Mutating a 68-residue minibinder against a DUF3703 protein

The target was a DUF3703 domain-containing protein from Actinomycetes.

Target sequence: MTMAKIRAAARARYHEEMQAANTTTDPARRWNHLERAHILSQPDPWLHTANHIAMFALAVRQRDRREALGQIIRIIVAAPGSLAGLAPEGNTGRANVGLRQTMTTPPDLAALLDPSPTR

Starting binder sequence: PLSLGELFPRAMPVIPRLAFYFLLADDDEGEEEAAARRAQEDALAARLERLVRRINEATRNPDSPFFQ

This is the structural model for those sequences.
Amino acid sequence: MTMAKIRAAARARYHEEMQAANTTTDPARRWNHLERAHILSQPDPWLHTANHIAMFALAVRQRDRREALGQIIRIIVAAPGSLAGLAPEGNTGRANVGLRQTMTTPPDLAALLDPSPTR
Amino acid sequence: PLSLGELFPRAMPVIPRLAFYFLLADDDEGEEEAAARRAQEDALAARLERLVRRINEATRNPDSPFFQ
Repeated sequence: MTMAKIRAAARARYHEEMQAANTTTDPARRWNHLERAHILSQPDPWLHTANHIAMFALAVRQRDRREALGQIIRIIVAAPGSLAGLAPEGNTGRANVGLRQTMTTPPDLAALLDPSPTR
Repeated sequence: PLSLGELFPRAMPVIPRLAFYFLLADDDEGEEEAAARRAQEDALAARLERLVRRINEATRNPDSPFFQ
């Protein structure tokens, strides 16, 4: 493979963010970590689905019915969306965001997702 | 150790059961019934959290079967 993707670096950051969500007690920061992990996970059907399962569990922990319902829908569509290449750039995965809504990718995550061809 | 193909199917039955308890709560239930339901919801959520951690551990290693 002559052009290495930065998927490996994005995967490493995904796991860091998922772990941080588990160790952080502040609800807003837990969601922020899961949202950052979502942005990185979207091209990978396994990670994308696992991220939404984690969001569903957190929504239940916080007794947030709207978020939980939104996450059930997203669990169902996550793998097909990833496989079809339909995942919208920068999408946080939260229930208050459209399924196909593009959003601004944080600069540090954008650097990991940019498929730079230069070597 | 379980593969990703074994871990994801273990999550599938938990999700509908948790959704049933969480989304279909009876507005007329008493406080003790609500506490019992929340305990069940927390138990199912904890199981999903555990499965996600196992999935994350399984996907961390580049030698994971899912890289093939």

Every structure and binding effect here was predicted by computer, and none was measured.

Design 1. When R38Q/N56Y was modeled, the complex was about as stable as with the starting binder, our first parent. Both positions lay in the binder's second helix. Gln38 leaned on target Arg63, as arginine had. Asn56 had touched only target Met18, whereas the larger tyrosine also reached Tyr14, His15 and Gln19 and hydrogen-bonded to Asn22. Binder Thr59, however, lost a hydrogen bond to target His15, so gains and losses may have canceled. The parent stayed.

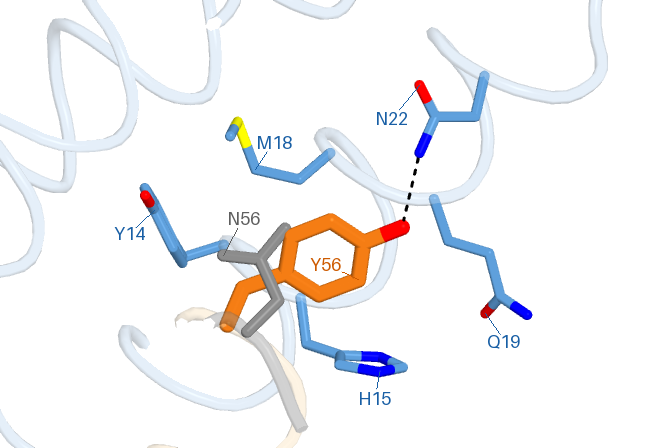
N56Y, with the old side chain in gray, the new one in orange, and target Tyr14, His15, Met18, Gln19 and Asn22 in blue. Each close-up shows one of several predicted models, with close polar atoms joined by dashes; the text follows the consensus of the predictions, so the two can differ.

Design 2. The binder was next modified through A19L/E49N, and its predicted affinity fell. In its first helix, Ala19 had rested against target Ile72, but leucine found no lasting partner. In its second, Glu49 had formed a salt bridge with target Arg61, while the shorter, neutral asparagine only grazed Ala57. The binder also shifted, perhaps because of the added bulk, the missing charge or both.

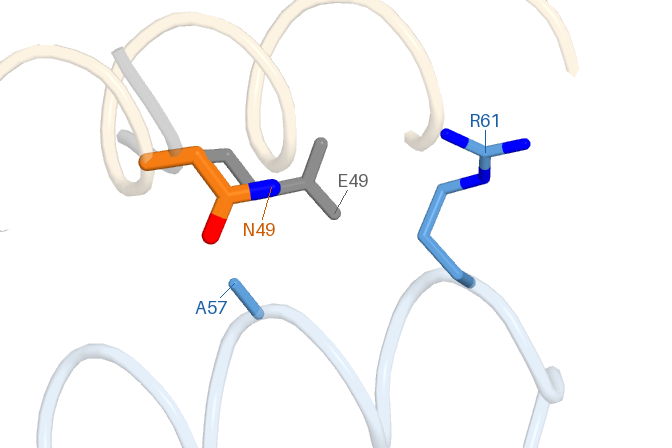
E49N beside target Ala57 and Arg61.

Design 3. The F8M/E49I variant underperformed the parent in predicted binding. Phe8, in the binder's first helix, had laid its ring against target Trp46, Thr49, Ala50 and Ile53, and methionine kept only Trp46 and Thr49. Binder Ile49 touched target Ala57 and Arg61 but could not pair with the arginine's charge. Thinner hydrophobic coverage and lost charge pairing could each have contributed.

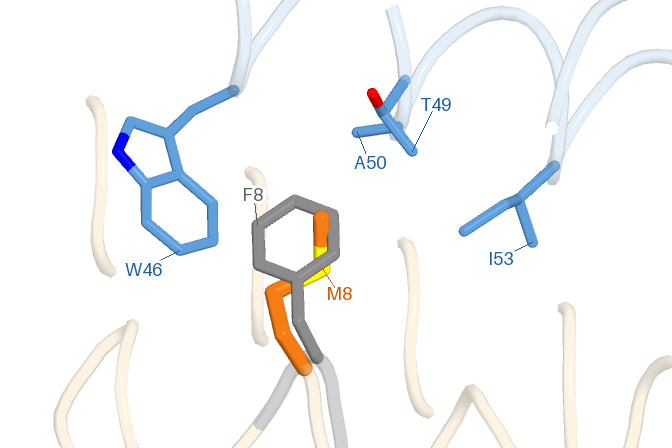
F8M with target Trp46, Thr49, Ala50 and Ile53.

Design 4. When F8V/V52Y was introduced, the modeled complex was about as tight as the parent's. The binder's small Val8 made no steady contact, and the pose shifted. In the second helix, Tyr52 kept valine's contacts with target Ile53 and Ala54 and added Met18 and Ala50. A ring gained on one helix may have made up for a ring lost from the other. Neither mutation was kept.

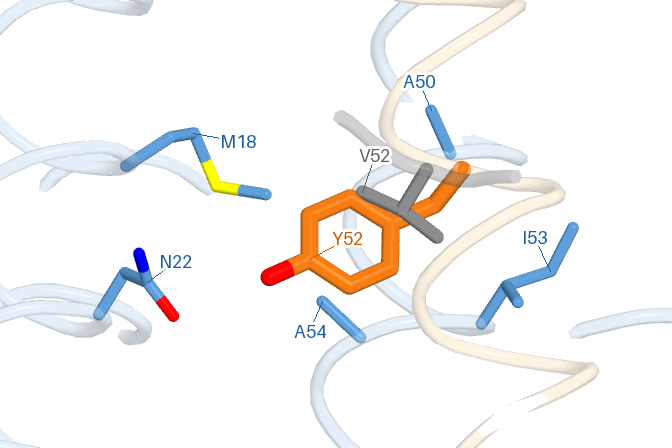
V52Y among target Met18, Asn22, Ala50, Ile53 and Ala54.

Design 5. For E41Y/F67K, computed binding was far lower. Glu41, in the binder's second helix, had formed a salt bridge with target Arg63, and tyrosine merely lay against that residue. In the binder's terminal loop, Lys67 lost the faint contact that phenylalanine had made with target Arg11. A positive charge near that arginine might have been unwelcome, but these local changes did not readily explain so large a drop.

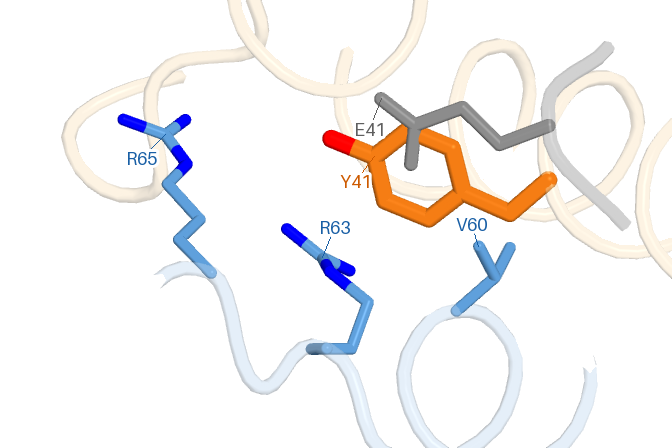
E41Y with target Val60, Arg63 and Arg65.

Design 6. The predicted effect of N56Q/T59S was weaker binding. Toward the end of the binder's second helix, Gln56 kept target Met18 and added His15. Binder Ser59 still hydrogen-bonded to that histidine, but lost threonine's backbone hydrogen bond to it and the contact with target Leu47. Serine lacks threonine's methyl group, so nonpolar bulk may have mattered here, although binder Phe8 also lost contacts.

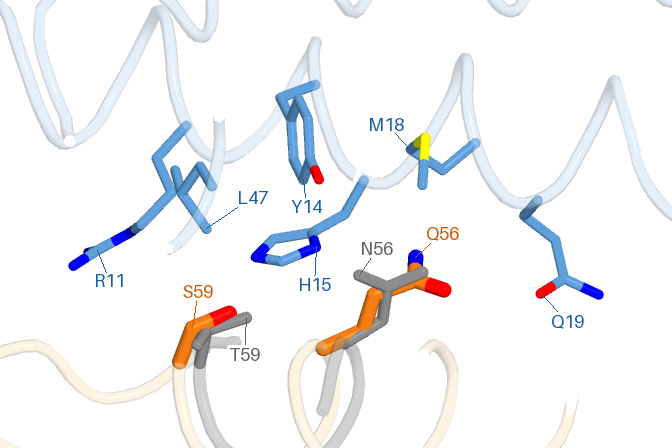
N56Q/T59S with target residues including His15, Met18 and Leu47.

Design 7. When F22W/E41I was modeled, the complex was greatly destabilized. Phe22, in the binder's first helix, had nestled among target Val60, Arg63, Asp64, Arg65 and Ala68, and tryptophan touched the same set. Binder Ile41 gave up the salt bridge to target Arg63 and only brushed Val60. The larger ring may have unsettled the first helix, since binder Phe8 and Ile15 both lost contacts, but this design could not separate the two mutations.

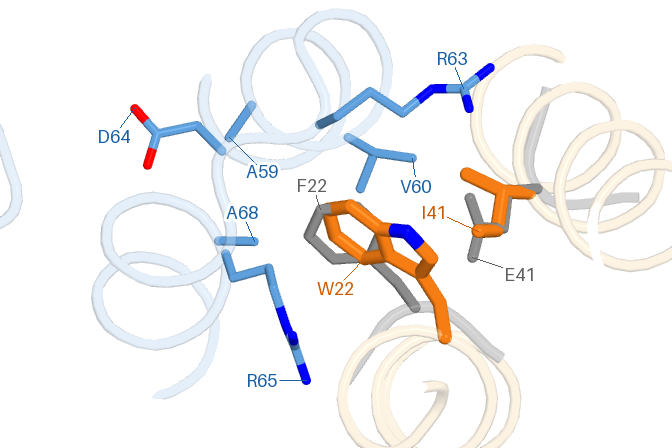
F22W/E41I with target Val60, Arg63, Asp64, Arg65 and Ala68.

Design 8. With the binder modified through A46E/R60L, predicted affinity held roughly steady. Both sites lay in its second helix. Glu46, like alanine, hardly reached target Arg61, so the opposite charges formed no salt bridge. Binder Leu60 rested on target His15 as arginine had, suggesting that this contact needed no positive charge. The starting binder remained the parent.

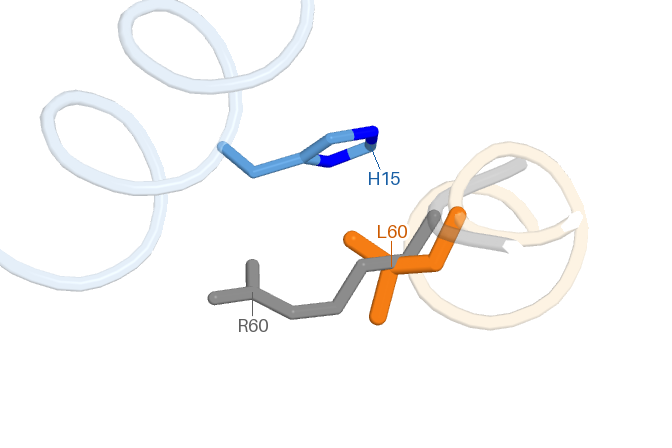
R60L next to target His15.

Design 9. In predicted binding, the F66K/F67R variant fell short of the parent. In the binder's terminal loop, Phe66 had lain against target Trp46, and Phe67 had skimmed target Arg11. Neither charged replacement held a steady contact, and binder Phe22 and Leu23 lost some of theirs. The loop probably benefited from offering an aromatic face to the target's tryptophan.

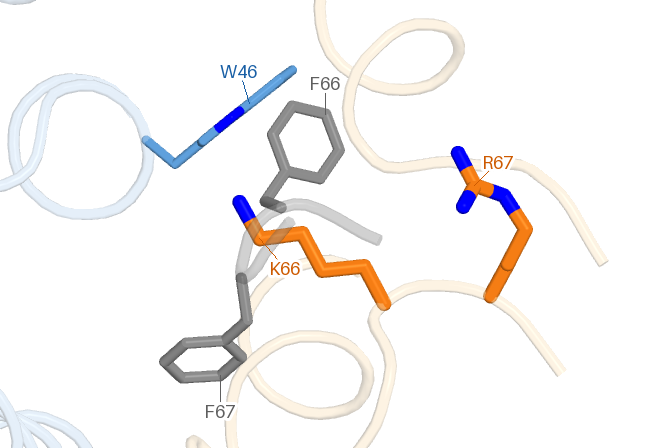
F66K/F67R near target Trp46, with the old binder laid onto the new pose.

Design 10. When F22Y/D42A was introduced, the predicted complex was weaker. With its added hydroxyl, binder Tyr22 lost target Arg63 and Asp64 and picked up Leu69. In the binder's second helix, Asp42 had formed salt bridges with target Arg61 and Arg63, which alanine could not replace. Either the altered ring contacts or the removal of an acid from this basic patch could have been responsible.

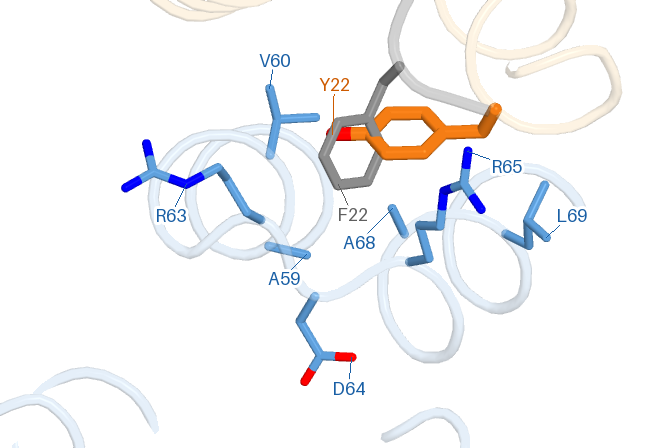
F22Y among target Val60, Arg63, Asp64, Arg65, Ala68 and Leu69.

Design 11. For E41K/F67Y, modeled binding was lower. Reversing the charge at binder position 41 removed the salt bridge with target Arg63 and left only a glancing contact with Val60. Binder Tyr67 met target Arg11 more fully than phenylalanine had, but binder Phe8 came away from target Trp46, Thr49 and Ala50. Repulsion between the lysine and the target's arginines was one possible cause.

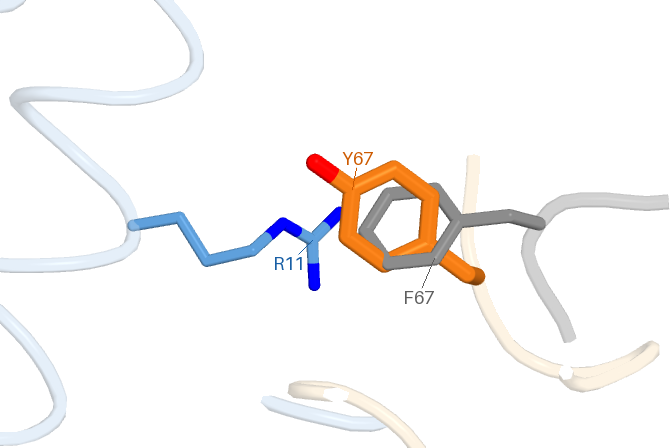
F67Y beside target Arg11.

Design 12. The expected effect of F22E/N56Y was much weaker binding. The binder could not be placed reliably on the target, so there were no new contacts to read. Because N56Y had been tolerated in design 1, suspicion fell on F22E. A charged carboxylate would be a poor substitute for a ring lying against target Val60 and Ala68, particularly with the target's Asp64 nearby.

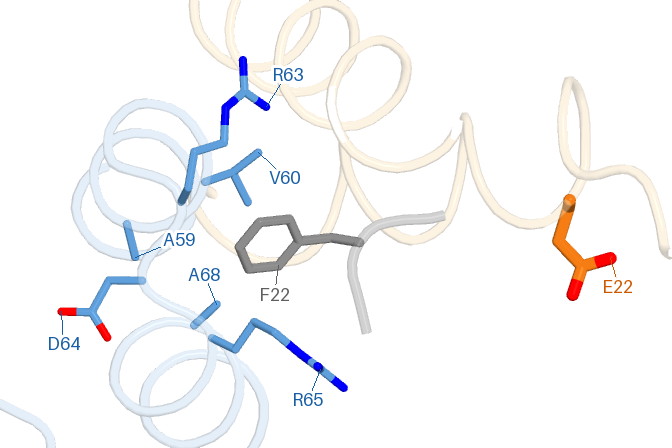
F22E laid onto the parent's pose, with target Val60, Arg63, Asp64, Arg65 and Ala68.

Design 13. When F8L/E49Q was modeled, the complex was destabilized. Binder Leu8 held none of phenylalanine's contacts around target Trp46 and Ile53. Binder Gln49 touched target Ala57 and hydrogen-bonded to Arg61, but without the attraction of an opposite charge. As in design 3, the ring and the acid had gone together, so their shares of the loss were unclear.

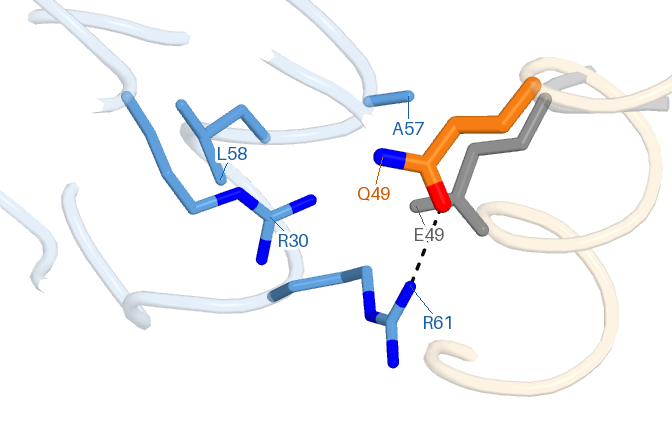
E49Q with target Arg30, Ala57, Leu58 and Arg61.

Design 14. The binder was then modified through E41I/T59L, and its predicted affinity rose. Leu59 gave up threonine's hydrogen bonds to target His15, but covered Trp46 as well as Leu47 and made a backbone hydrogen bond to Arg11. Binder Asn56 also gained a hydrogen bond to target Tyr14. Binder Ile41 only skimmed target Val60 and Arg63, so the old salt bridge was dispensable here. Leucine's hydrophobic fit seemed the likelier source of the gain, though it was never tried alone. This design became the parent.

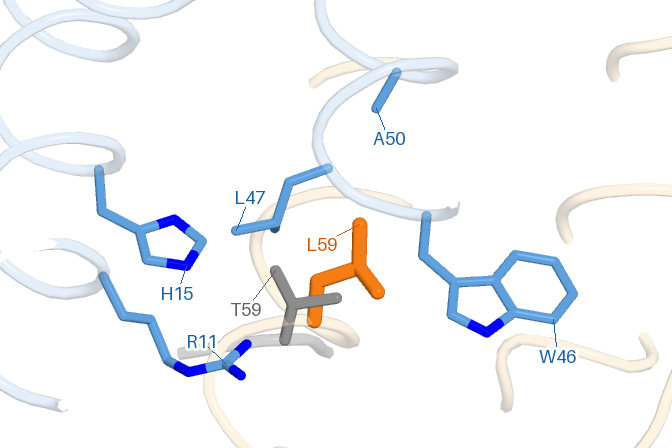
T59L with target Arg11, His15, Trp46, Leu47 and Ala50.

Design 15. The L18F/L23Q variant's computed binding lagged far behind the new parent's, and no trustworthy arrangement of the complex emerged. In the parent's first helix, Leu18 had sat against target Phe56 and Val60. Binder Leu23 had touched target Arg65 and Leu69, with a backbone hydrogen bond to the arginine. Phenylalanine may have crowded the first site, or polar glutamine may have suited the second poorly.

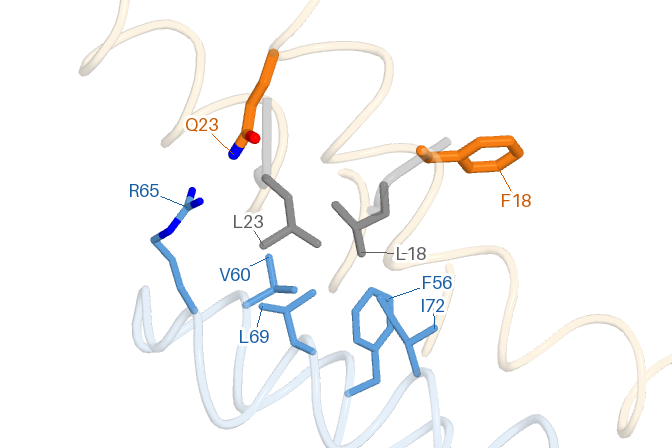
L18F/L23Q laid onto the parent's pose, with target Phe56, Val60, Arg65, Leu69 and Ile72.

Design 16. When A19G/R53I was introduced, the modeled complex was much weaker. Binder Gly19 only grazed target Phe56 and Ile72, as alanine had in this parent. In the binder's second helix, Ile53 kept little of arginine's contact with target Asn22. Such small contact changes did not account for the result. Glycine's flexibility could have loosened the first helix, but that remained a guess.

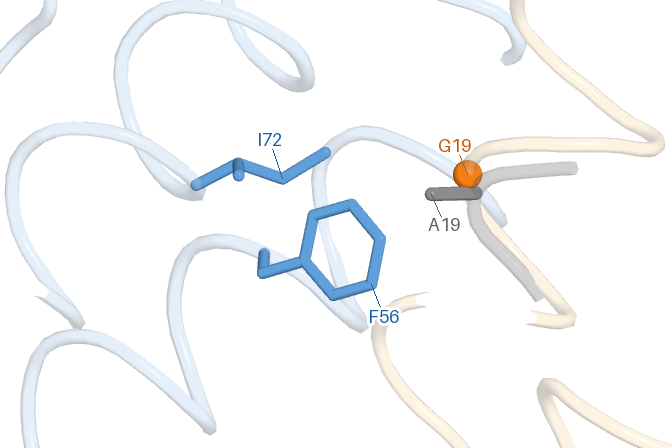
A19G near target Phe56 and Ile72.

Design 17. For D42Q/E49Q, predicted binding was lower. The binder's Asp42 and Glu49 had formed salt bridges with target Arg63 and Arg61, respectively. Both glutamines stayed engaged, Gln42 hydrogen-bonding to the backbone of target Val60 and Gln49 to target Arg61. Neutral hydrogen bonds apparently did not make up for charge pairing on this arginine-rich surface.

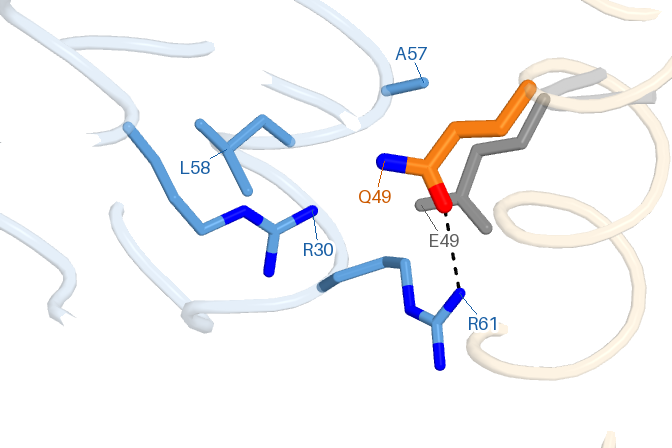
E49Q alongside target Arg30, Ala57, Leu58 and Arg61.

Design 18. The predicted effect of L18I/A45V was stronger binding. Binder Ile18 kept leucine's contacts with target Phe56 and Val60. In the second helix, Ala45 had touched only target Arg61, whereas valine also reached Ala57 and Val60. The two branched side chains may have enclosed the target's Val60 more snugly, though neither could be credited alone. Both were carried forward into a new parent.

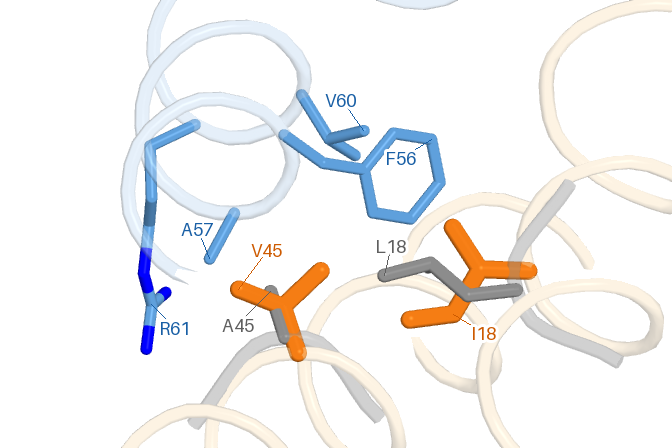
L18I/A45V with target Phe56, Ala57, Val60 and Arg61.

Design 19. When R10E/N56M was modeled, the complex was severely destabilized, and the binder's position became uncertain. The parent's Asn56 had hydrogen-bonded to target Tyr14, a role poorly suited to methionine, although design 1 had tolerated another replacement there. Arg10, in the binder's first helix, had made no steady target contact, so any effect of its charge reversal was presumably indirect. The cause stayed unresolved, and the parent was retained.

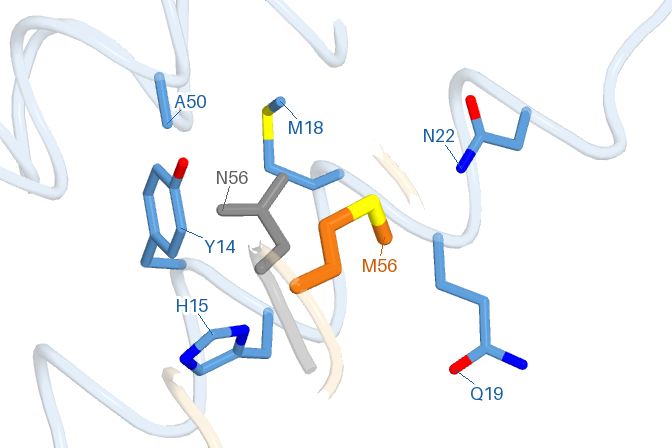
N56M laid onto the parent's pose, with target Tyr14, His15, Met18, Gln19 and Asn22.

The best binder overall was design 18, carrying L18I/E41I/A45V/T59L. It was predicted to bind far better than the starting binder, with a confidently modeled interface.

Final binder sequence: PLSLGELFPRAMPVIPRIAFYFLLADDDEGEEEAAARRAQIDALVARLERLVRRINEALRNPDSPFFQ

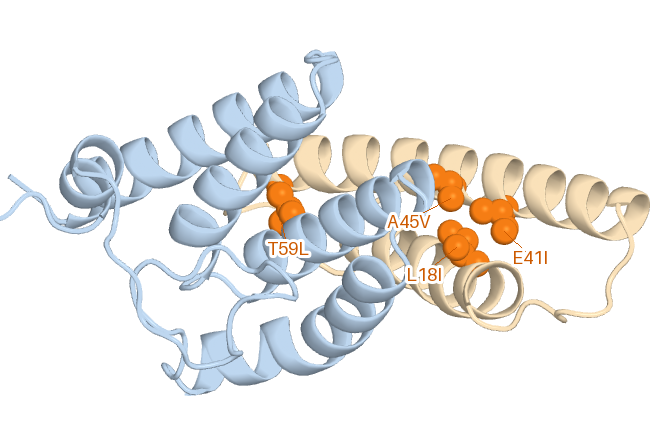
The whole final complex, with the target in pale blue, the binder in pale orange and the side chains changed by L18I/E41I/A45V/T59L as orange spheres.

So what did this target want? With mutations always paired, the lessons for single positions were inferences, but the predictions favored a hydrophobic face spanning both binder helices. On the first, Phe8 covered target Trp46 and Ile53, binder Ile15 and Ile18 met target Phe56, and binder Phe22 and Leu23 lay against target Arg65. On the second, aliphatic side chains were favored: Val45 by target Val60, Leu48 and Val52 by target Ile53, and Leu59 by target Trp46 and Leu47. Around that face, the favored binder kept an acid at position 49 for target Arg61, a hydrogen-bonding Asn56 for target Tyr14, and an aromatic Phe66 for target Trp46.

The predictions went against designs that replaced binder Phe22, even with another aromatic, removed the acids at 42 or 49, exchanged Ala19 for leucine or glycine, or put positive charges in place of the terminal loop's phenylalanines. Shrinking binder Phe8 was tolerated only alongside a tyrosine at 52. Above all, they favored modest additions of aliphatic bulk beside hydrophobic contacts that were already in place.